Q: The target is a YlbF family regulator from a Spirochaetota bacterium.

Target sequence: MSDIEDIKQKAYELANSIAEHPVATRYFSLLQQMNEDEEALQLLSRLVEHGKKLNQKMESGEIDIENDPVSVELREALIEKPLVKEFVTAQNEYLGLIKEIMEILHHRLNP

Starting nanobody sequence: QVQLVESGGGLVQAGDSLRLSCAASGRISSFAAVAWFRQAPGKEREFVAAIRWSGGSKYYADSVRGRFTISKDNAKNTVNLRMNSLKSEDTAIYYCAANYNELAFLLPKSPDSYYWGQGTQVTVSS

Folding the sequences together gives this model.
């Protein structure tokens, strides 16, 4: 087995360990629930679109996120559709796990 | 996992300036956004300022805009809040918060929506 093939095998073993971790299993379970819930998908789409618009406006420094009318409306919708909040929270934890692993690799390779 | 630690709080007089720092146990640049919140006695935790790591966009609550400045320092692995022209109304525990998801500002303010620091007390006397 080539040195590169051995490296690939270790990467596969790492991926399996990540996939079995509760943070990952919770994220993928909620992702499946999201994909089965059209209202949740529509709310997520509204969050993503509004986030993009807010980011563009906020580069000017002229908007109050807490009192922006669309932001208030979306937060109220999240209270009534908790699956979306649960999904975004699980995604945050999953992304955190992935980024911590990437930091280990980066630090080890660039001490 | 990741830990956030605030520093720089204290007792100051109205009109004074103060600088808060938020440090992370991992690379703070790994977060999509880092924010400051504050909680005064008997009140709900409220947003103060945030910075997006990519692009460096800065966001401020109306109550602090023009007086507070959020900045990042990648070399020191910190996000800082410079607070000028402090008022008694700014008295609160200030929390550093971070999220890997850029939509964090749109989520309800709950402990499981962010990674939170322990807080640092800022007291502004008249």
């Amino acid at each position: 087995m080539s040195d590169i093939e051995d490296i690939k095998q270790k990467a596969y073993e790492l991926a399996n360990s990540i996939a079995e971790h509760p943070v990952a299993t919770r994220y993928f379970s909620l992702l499946q629930q999201m994909n089965e819930d059209e209202e949740a998908l529509q709310l997520l789409s509204r969050l993503v679109e509004h986030g993009k618009k807010l980011n563009q406006k906020m580069e000017s420094g002229e908007i109050d996120i807490e009192n922006d009318p669309v932001s208030v409306e979306l937060r109220e919708a999240l209270i009534e559709k908790p699956l979306v909040k649960e999904f975004v929270t699980a995604q945050n934890e999953y992304l955190g796990l992935i980024k911590e692993i990437m930091e280990i690799l980066h630090h080890r390779l660039n001490p | 996992q990741v830990q956030l630690v605030e520093s720089g709080g204290g007792l100051v007089q109205a009109g004074d300036s103060l600088r808060l720092s938020c440090a992370a146990s991992g690379r703070i640049s790994s977060f999509a956004a880092v924010a400051w919140f504050r909680q005064a006695p008997g009140k709900e935790r409220e947003f103060v300022a945030a910075i997006r790591w990519s692009g460096g966009s800065k966001y401020y609550a109306d109550s602090v805009r023009g007086r507070f400045t959020i900045s990042k320092d990648n070399a020191k692995n910190t996000v800082n809040l410079r607070m000028n022209s402090l008022k008694s109304e700014d008295t609160a525990i200030y929390y550093c918060a971070a999220n890997y998801n850029e939509l964090a500002f749109l989520l309800p303010k709950s402990p499981d929506s962010y990674y939170w620091g322990q807080g640092t007390q800022v007291t502004v006397s008249s």

A: Every structure and binding outcome discussed here is a computational prediction, not a measurement.

Q: The first candidate carries the binder mutations Y59W, N101Y and S110Y. What do they replace?

A: In CDR2, Y59 hydrogen-bonds to target N55 and rests against M58 and I65. In CDR3, N101 hydrogen-bonds to target Q91, and S110 grazes target K85. Together the mutations are expected to reduce affinity, so the starting design remains the current lead. No reliable binding pose emerges. The larger side chains may crowd the interface, but none can be singled out.

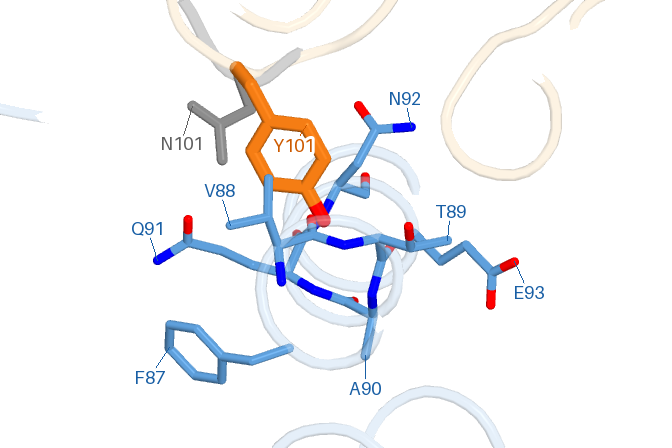
N101Y near target Q91 and N92, overlaid on the earlier pose, with the old side chain gray, the new one orange and target residues blue. Here and below, any dashes link polar atoms that lie close in one sampled model; the text counts only contacts that most of the models share.

Q: What about Y100R alone?

A: This CDR3 tyrosine lies against target L95, G96 and K99, and its backbone hydrogen-bonds to target N92. Arginine is expected to reduce affinity and is dropped. The binder's placement becomes uncertain, perhaps because a flexible, positive side chain near target K99 is a poor substitute for a flat ring on a helix.

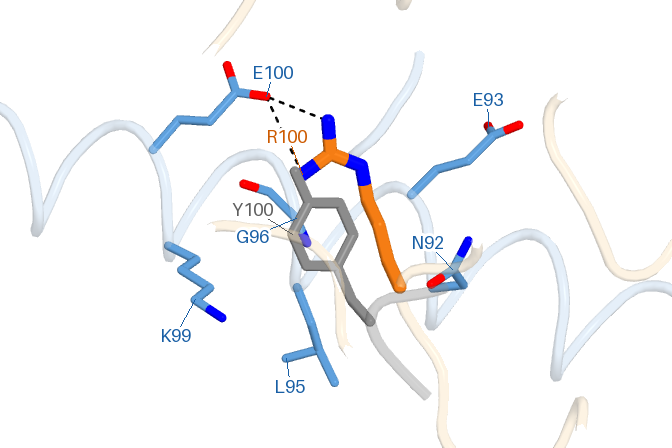
Y100R beside target L95, G96 and K99.

Q: And N99L, next door?

A: Binder N99 sits against target N92. With leucine, predicted affinity is about the same, and the current lead stays. L99 only brushes that polar residue, to which its side chain can offer no hydrogen bond. Elsewhere, binder S30 loses its hydrogen bond to target E103.

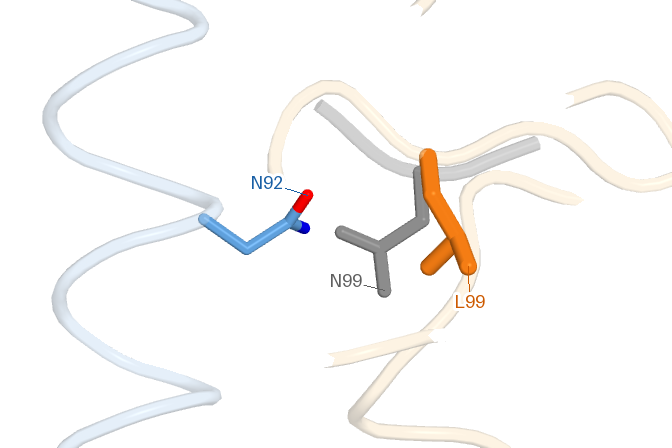
N99L beside target N92.

Q: How do L106V and S113N fare together?

A: Both are in CDR3, where L106 contacts target L47, H50 and S71, and S113 lightly touches target K85, T89 and N92. The pair is expected to leave affinity essentially unchanged and is not kept. V106 retains target L47, which may be enough, while N113 skims target T89 and N92. Binder N101 moves its hydrogen bond from target Q91 to the backbone of V88, a residue that binder L103 now also contacts.

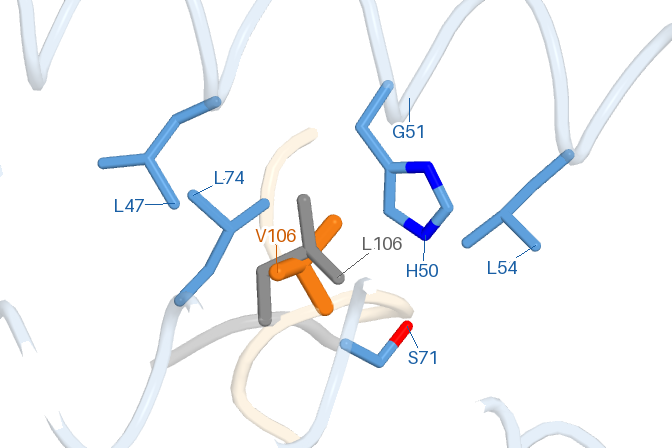
L106V among target L47, H50 and S71.

Q: What happens with L103A, L106A and S110T?

A: Binder L103 nestles against target L47 and V48, L106 meets target L47, H50 and S71, and S110 grazes target K85. This candidate is expected to reduce affinity and is set aside. It has no dependable pose. Trimming both leucines plausibly removes too much hydrophobic surface, although S110T may contribute.

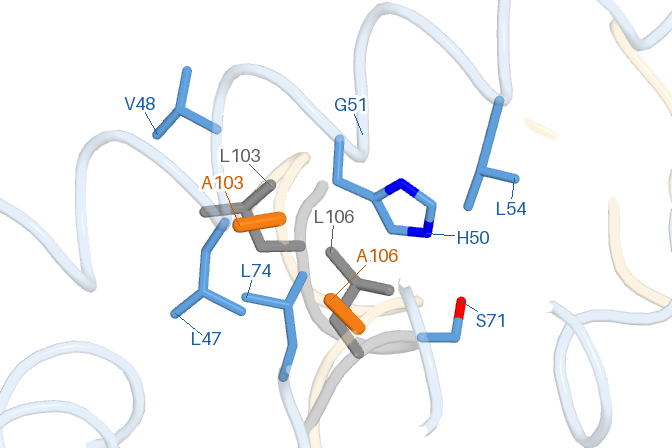
L103A and L106A facing target L47, V48 and H50.

Q: What does Y100N do?

A: It removes the ring lying along target L95, G96 and K99. Reduced affinity is expected, so tyrosine stays. The new contacts cannot be assigned with confidence, but a small polar amide probably cannot cover the helix surface left open by the target's glycine.

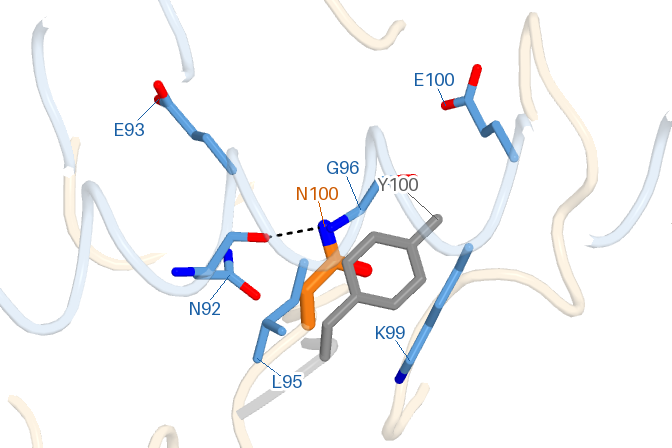
Y100N near target N92, L95, G96 and K99.

Q: How about Y59F, P108A and S113V?

A: Y59 hydrogen-bonds to target N55 and contacts M58 and I65. In CDR3, P108 leans on target L78 and K85, while S113 skims target K85, T89 and N92. Little change in affinity is expected, and the current lead stands. F59 lies against target I63 and I65, A108 has no persistent partner, and V113 brushes target T89 and N92. Binder L107 gains target L78, while binder S30 loses its bond to target E103. New hydrophobic contacts may offset the losses.

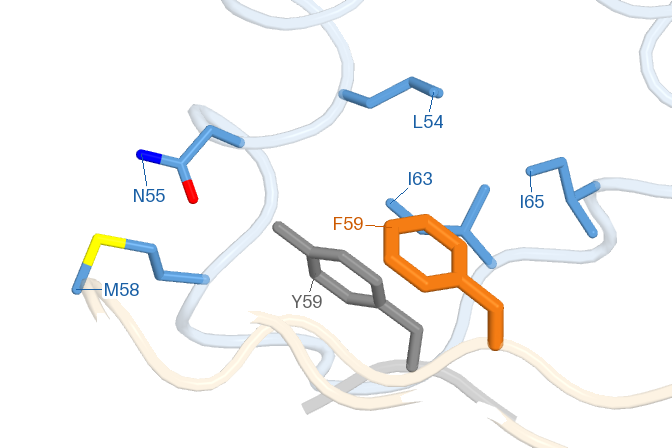
Y59F among target N55, M58, I63 and I65.

Q: And L107I?

A: This CDR3 leucine rests on target V88. Its isomer is expected to give similar affinity and is not adopted. I107 contacts target L78 instead, apparently trading one hydrophobic partner for another. Binder F105 also loses target I65, and binder S30 its bond to target E103.

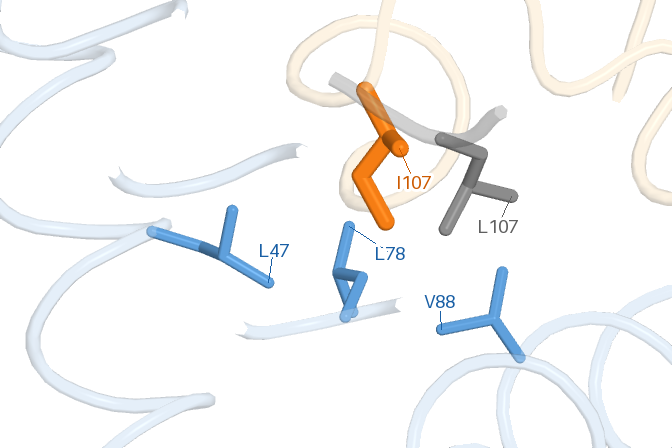
L107I near target L47, L78 and V88.

Q: What does S30G change in CDR1?

A: S30 hydrogen-bonds to target K99 through its backbone and to target E103 through its side chain. Predicted affinity holds about level, so serine stays. G30 only grazes target K99, but binder S57 gains contact with target M58, and binder L103 with target V88. Either these compensate or the serine's bonds contribute little.

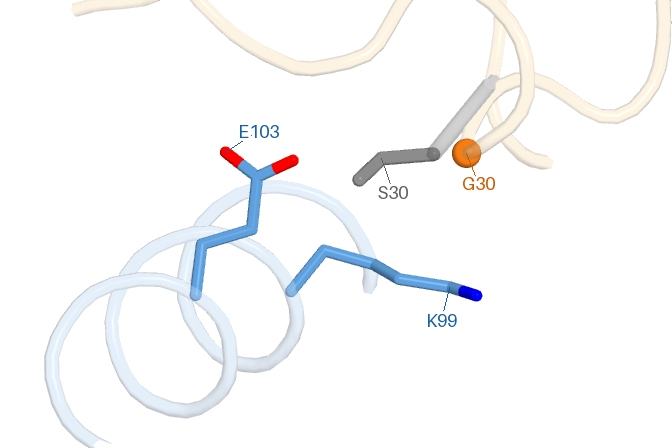
S30G beside target K99 and E103.

Q: What comes of K58R, F105I and P108T?

A: K58 in CDR2 brushes target M58 and G61. In CDR3, F105 contacts target I65, and P108 target L78 and K85. The combination is expected to enhance affinity and becomes the current lead. R58 has no lasting contact, I105 keeps target I65, and T108 hydrogen-bonds to target E66. Binder K109 now meets target R75 and binder S113 bonds to target T89, while binder R27 and S30 lose their hold on target E103. Threonine's hydroxyl may help secure the target loop, but its effect is not isolated.

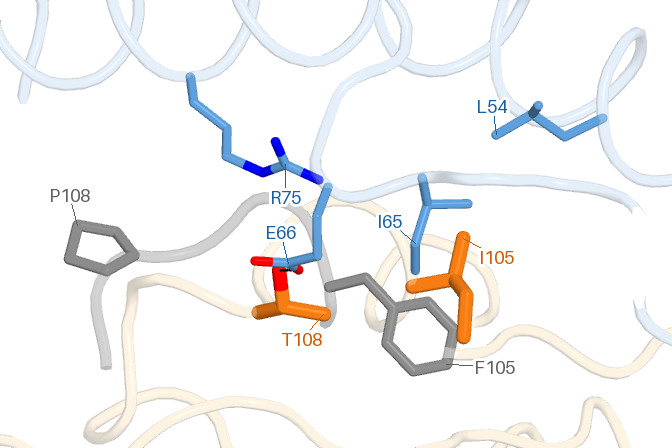
P108T and F105I near target I65, E66 and R75, with the old binder overlaid on the new pose.

Q: From there, what does T108Q do?

A: It replaces the threonine bonded to target E66. Glutamine is expected to reduce affinity, so T108 is retained. No trustworthy pose results. Glutamine can also donate hydrogen bonds, so its greater length or lack of branching near the backbone may be the difficulty.

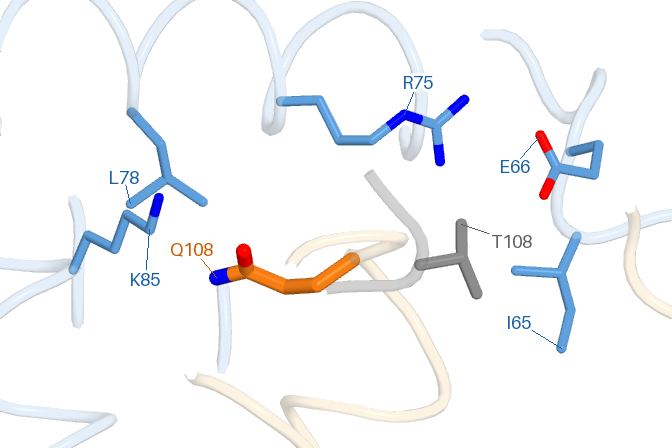
T108Q near target I65, E66 and R75.

Q: What about Y100F with L106S?

A: Y100 covers target L95, G96 and K99 and makes its backbone bond to N92, while L106 in the current lead contacts target L47. A large reduction in affinity is expected, and both mutations are discarded. The binder cannot be placed reliably. Losing the tyrosine hydroxyl, putting polar serine against a target leucine, or both could be responsible.

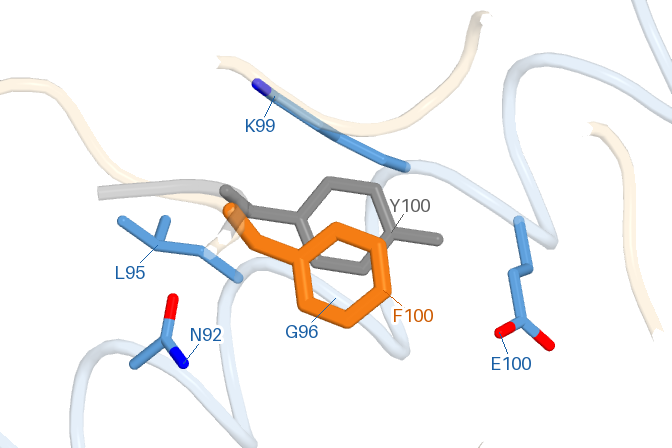
Y100F beside target L95, G96 and K99.

Q: And S57F, N99D and Y100M?

A: S57 in CDR2 just reaches target N55, N99 contacts target N92, and Y100 engages target N92, L95, G96 and K99. These mutations are expected to reduce affinity sharply and are not carried forward. The pose is unresolved. The result fits a need for tyrosine at binder position 100, though the added bulk at 57 and charge at 99 may also matter.

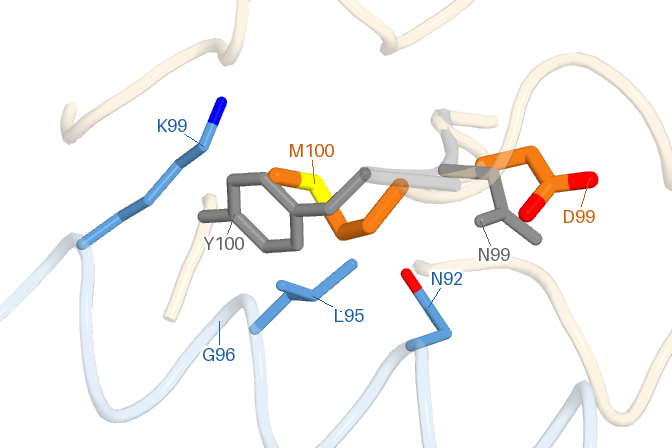
Y100M and N99D near target N92, L95 and K99, with the variant overlaid on the earlier pose.

Q: How does N99S compare?

A: Binder N99 touches target N92 without a hydrogen bond. Serine is expected to enhance affinity, making this the current lead. S99 does hydrogen-bond to target N92, suggesting that its short side chain positions a polar group better than asparagine does, where leucine offers none. The gain comes despite lost bonds from binder S30 to target K99 and from binder S113 to target T89.

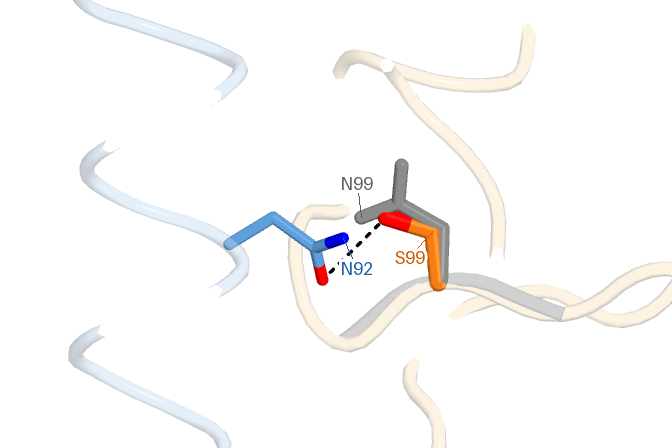
N99S beside target N92.

Q: What follows from S30L and T108I?

A: S30 now only skims target K99 and E103, and T108 hydrogen-bonds to target E66. Enhanced affinity is expected, and both mutations join the current lead. L30 makes a backbone hydrogen bond to target K99 and lies against E103. I108 contacts target I65 and E66, the latter no longer touched by binder framework residue F47. Isoleucine keeps threonine's branched shape, so fit may matter more here than the hydroxyl, but either mutation could supply the gain.

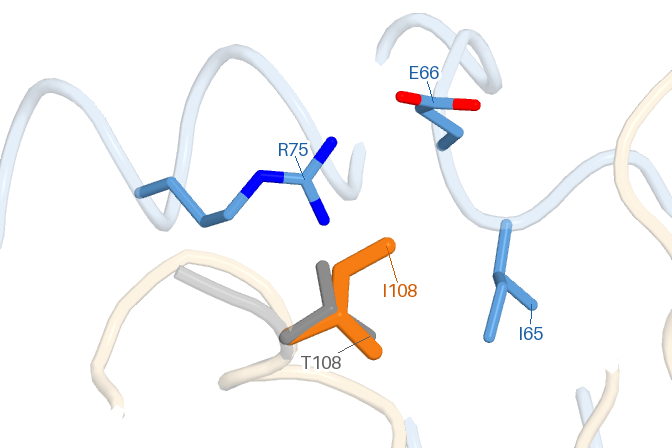
T108I beside target I65, E66 and R75.

Q: What about L103F with L106V?

A: L103 sits on target L47 and V48, and L106 on target L47, H50 and L54. The pair is expected to reduce affinity, so both leucines stay. F103 spreads over target L44, L47, V48 and V88. V106 meets target H50, S71 and L74, with a backbone bond to R75. Binder F47 and D112 gain packing against target E66 and K85, respectively. However, binder N101 loses its bond to target Q91 and binder L107 loses target V88, hinting that the ring displaces its neighbours.

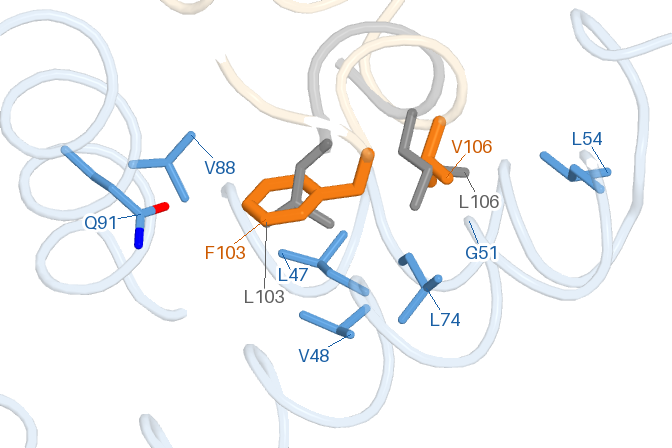
L106V and L103F among target L47, V48, L54 and V88.

Q: And G55D, L103F and S110D?

A: G55 in CDR2 grazes target N55 and M58, L103 contacts target L47 and V48, and S110 now rests on target K85. This candidate is expected to reduce affinity greatly, leaving the current lead in place. D55 hydrogen-bonds to target N55, F103 keeps only target V48, and D110 forms a salt bridge with target K85. Binder V2 gains a backbone bond to target E100, while binder S57 loses its bond to the target N55 backbone and binder K109 leaves target R75. These contacts do not readily explain so large a drop.

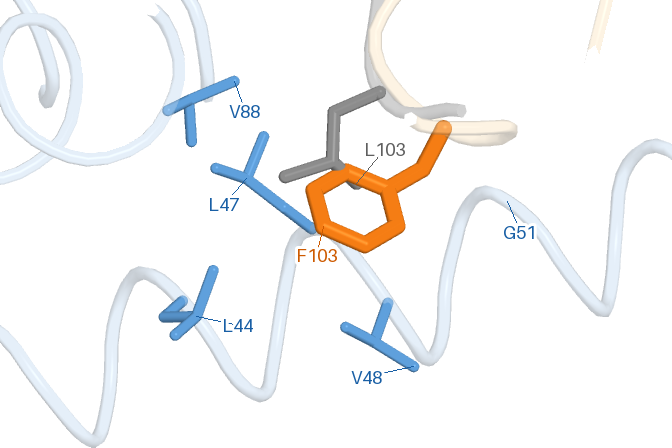
L103F near target L44, L47, V48 and V88.

Q: What do I108H and Y115M do?

A: I108 lies against target I65 and E66, and Y115 in CDR3 brushes target N92 and E93. Substantially reduced affinity is expected, and neither is kept. H108 hydrogen-bonds to target E66 and contacts R75 but leaves I65, while M115 has no stable partner. Binder R58 gains backbone bonds with target G61 and I63, and binder Y60 meets target E62. Binder R27 loses packing against target E103, and binder S57 and R65 lose bonds to the backbones of target N55 and G61. Histidine may shift the fit along the target loop, though Y115M could share the blame.

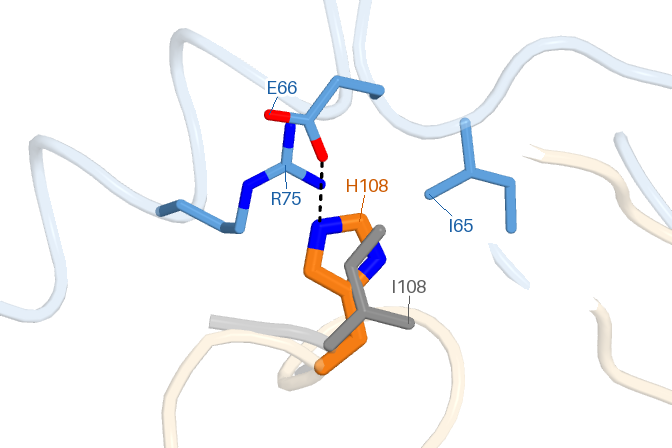
I108H beside target I65, E66 and R75.

Q: Where does that leave the design?

A: The best overall carries S30L, K58R, N99S, F105I and P108I, reached by way of T108. Together they are expected to enhance affinity greatly over the start, with moderate confidence in the predicted interface.

Final sequence: QVQLVESGGGLVQAGDSLRLSCAASGRISLFAAVAWFRQAPGKEREFVAAIRWSGGSRYYADSVRGRFTISKDNAKNTVNLRMNSLKSEDTAIYYCAASYNELAILLIKSPDSYYWGQGTQVTVSS

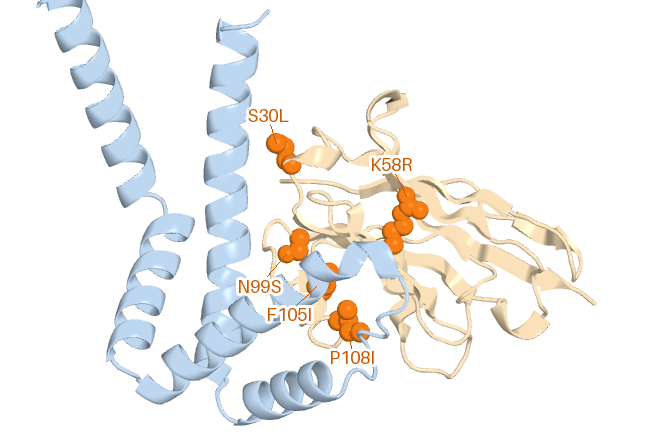
The final complex, with the target pale blue, the binder pale orange and side chains that differ from the start as orange spheres.

Q: What does this target want from a binder?

A: The predictions favor an interface carried mainly by CDR3. Binder Y100 covers target L95, G96 and K99, flanked by a small hydrogen-bonding serine at 99 for target N92 and by N101 for target Q91. Aliphatic side chains at binder 103, 106 and 107 suit target L47, V48, L54 and V88. At binder 108, the favored designs place branched threonine or isoleucine by target E66. Binder K109 and D112 pair with the opposite charges of target E66 and K85. In support, binder R52, S57 and Y59 hydrogen-bond around target L54 and N55, and binder R27 and L30 engage target E103.

The predictions argue against replacing binder Y100 or putting glutamine at 108. With less certainty, because these come in combinations, they also disfavor histidine at 108, alanine or phenylalanine at 103, and alanine or serine at 106. Added hydrogen bonds and salt bridges do not by themselves ensure higher predicted affinity.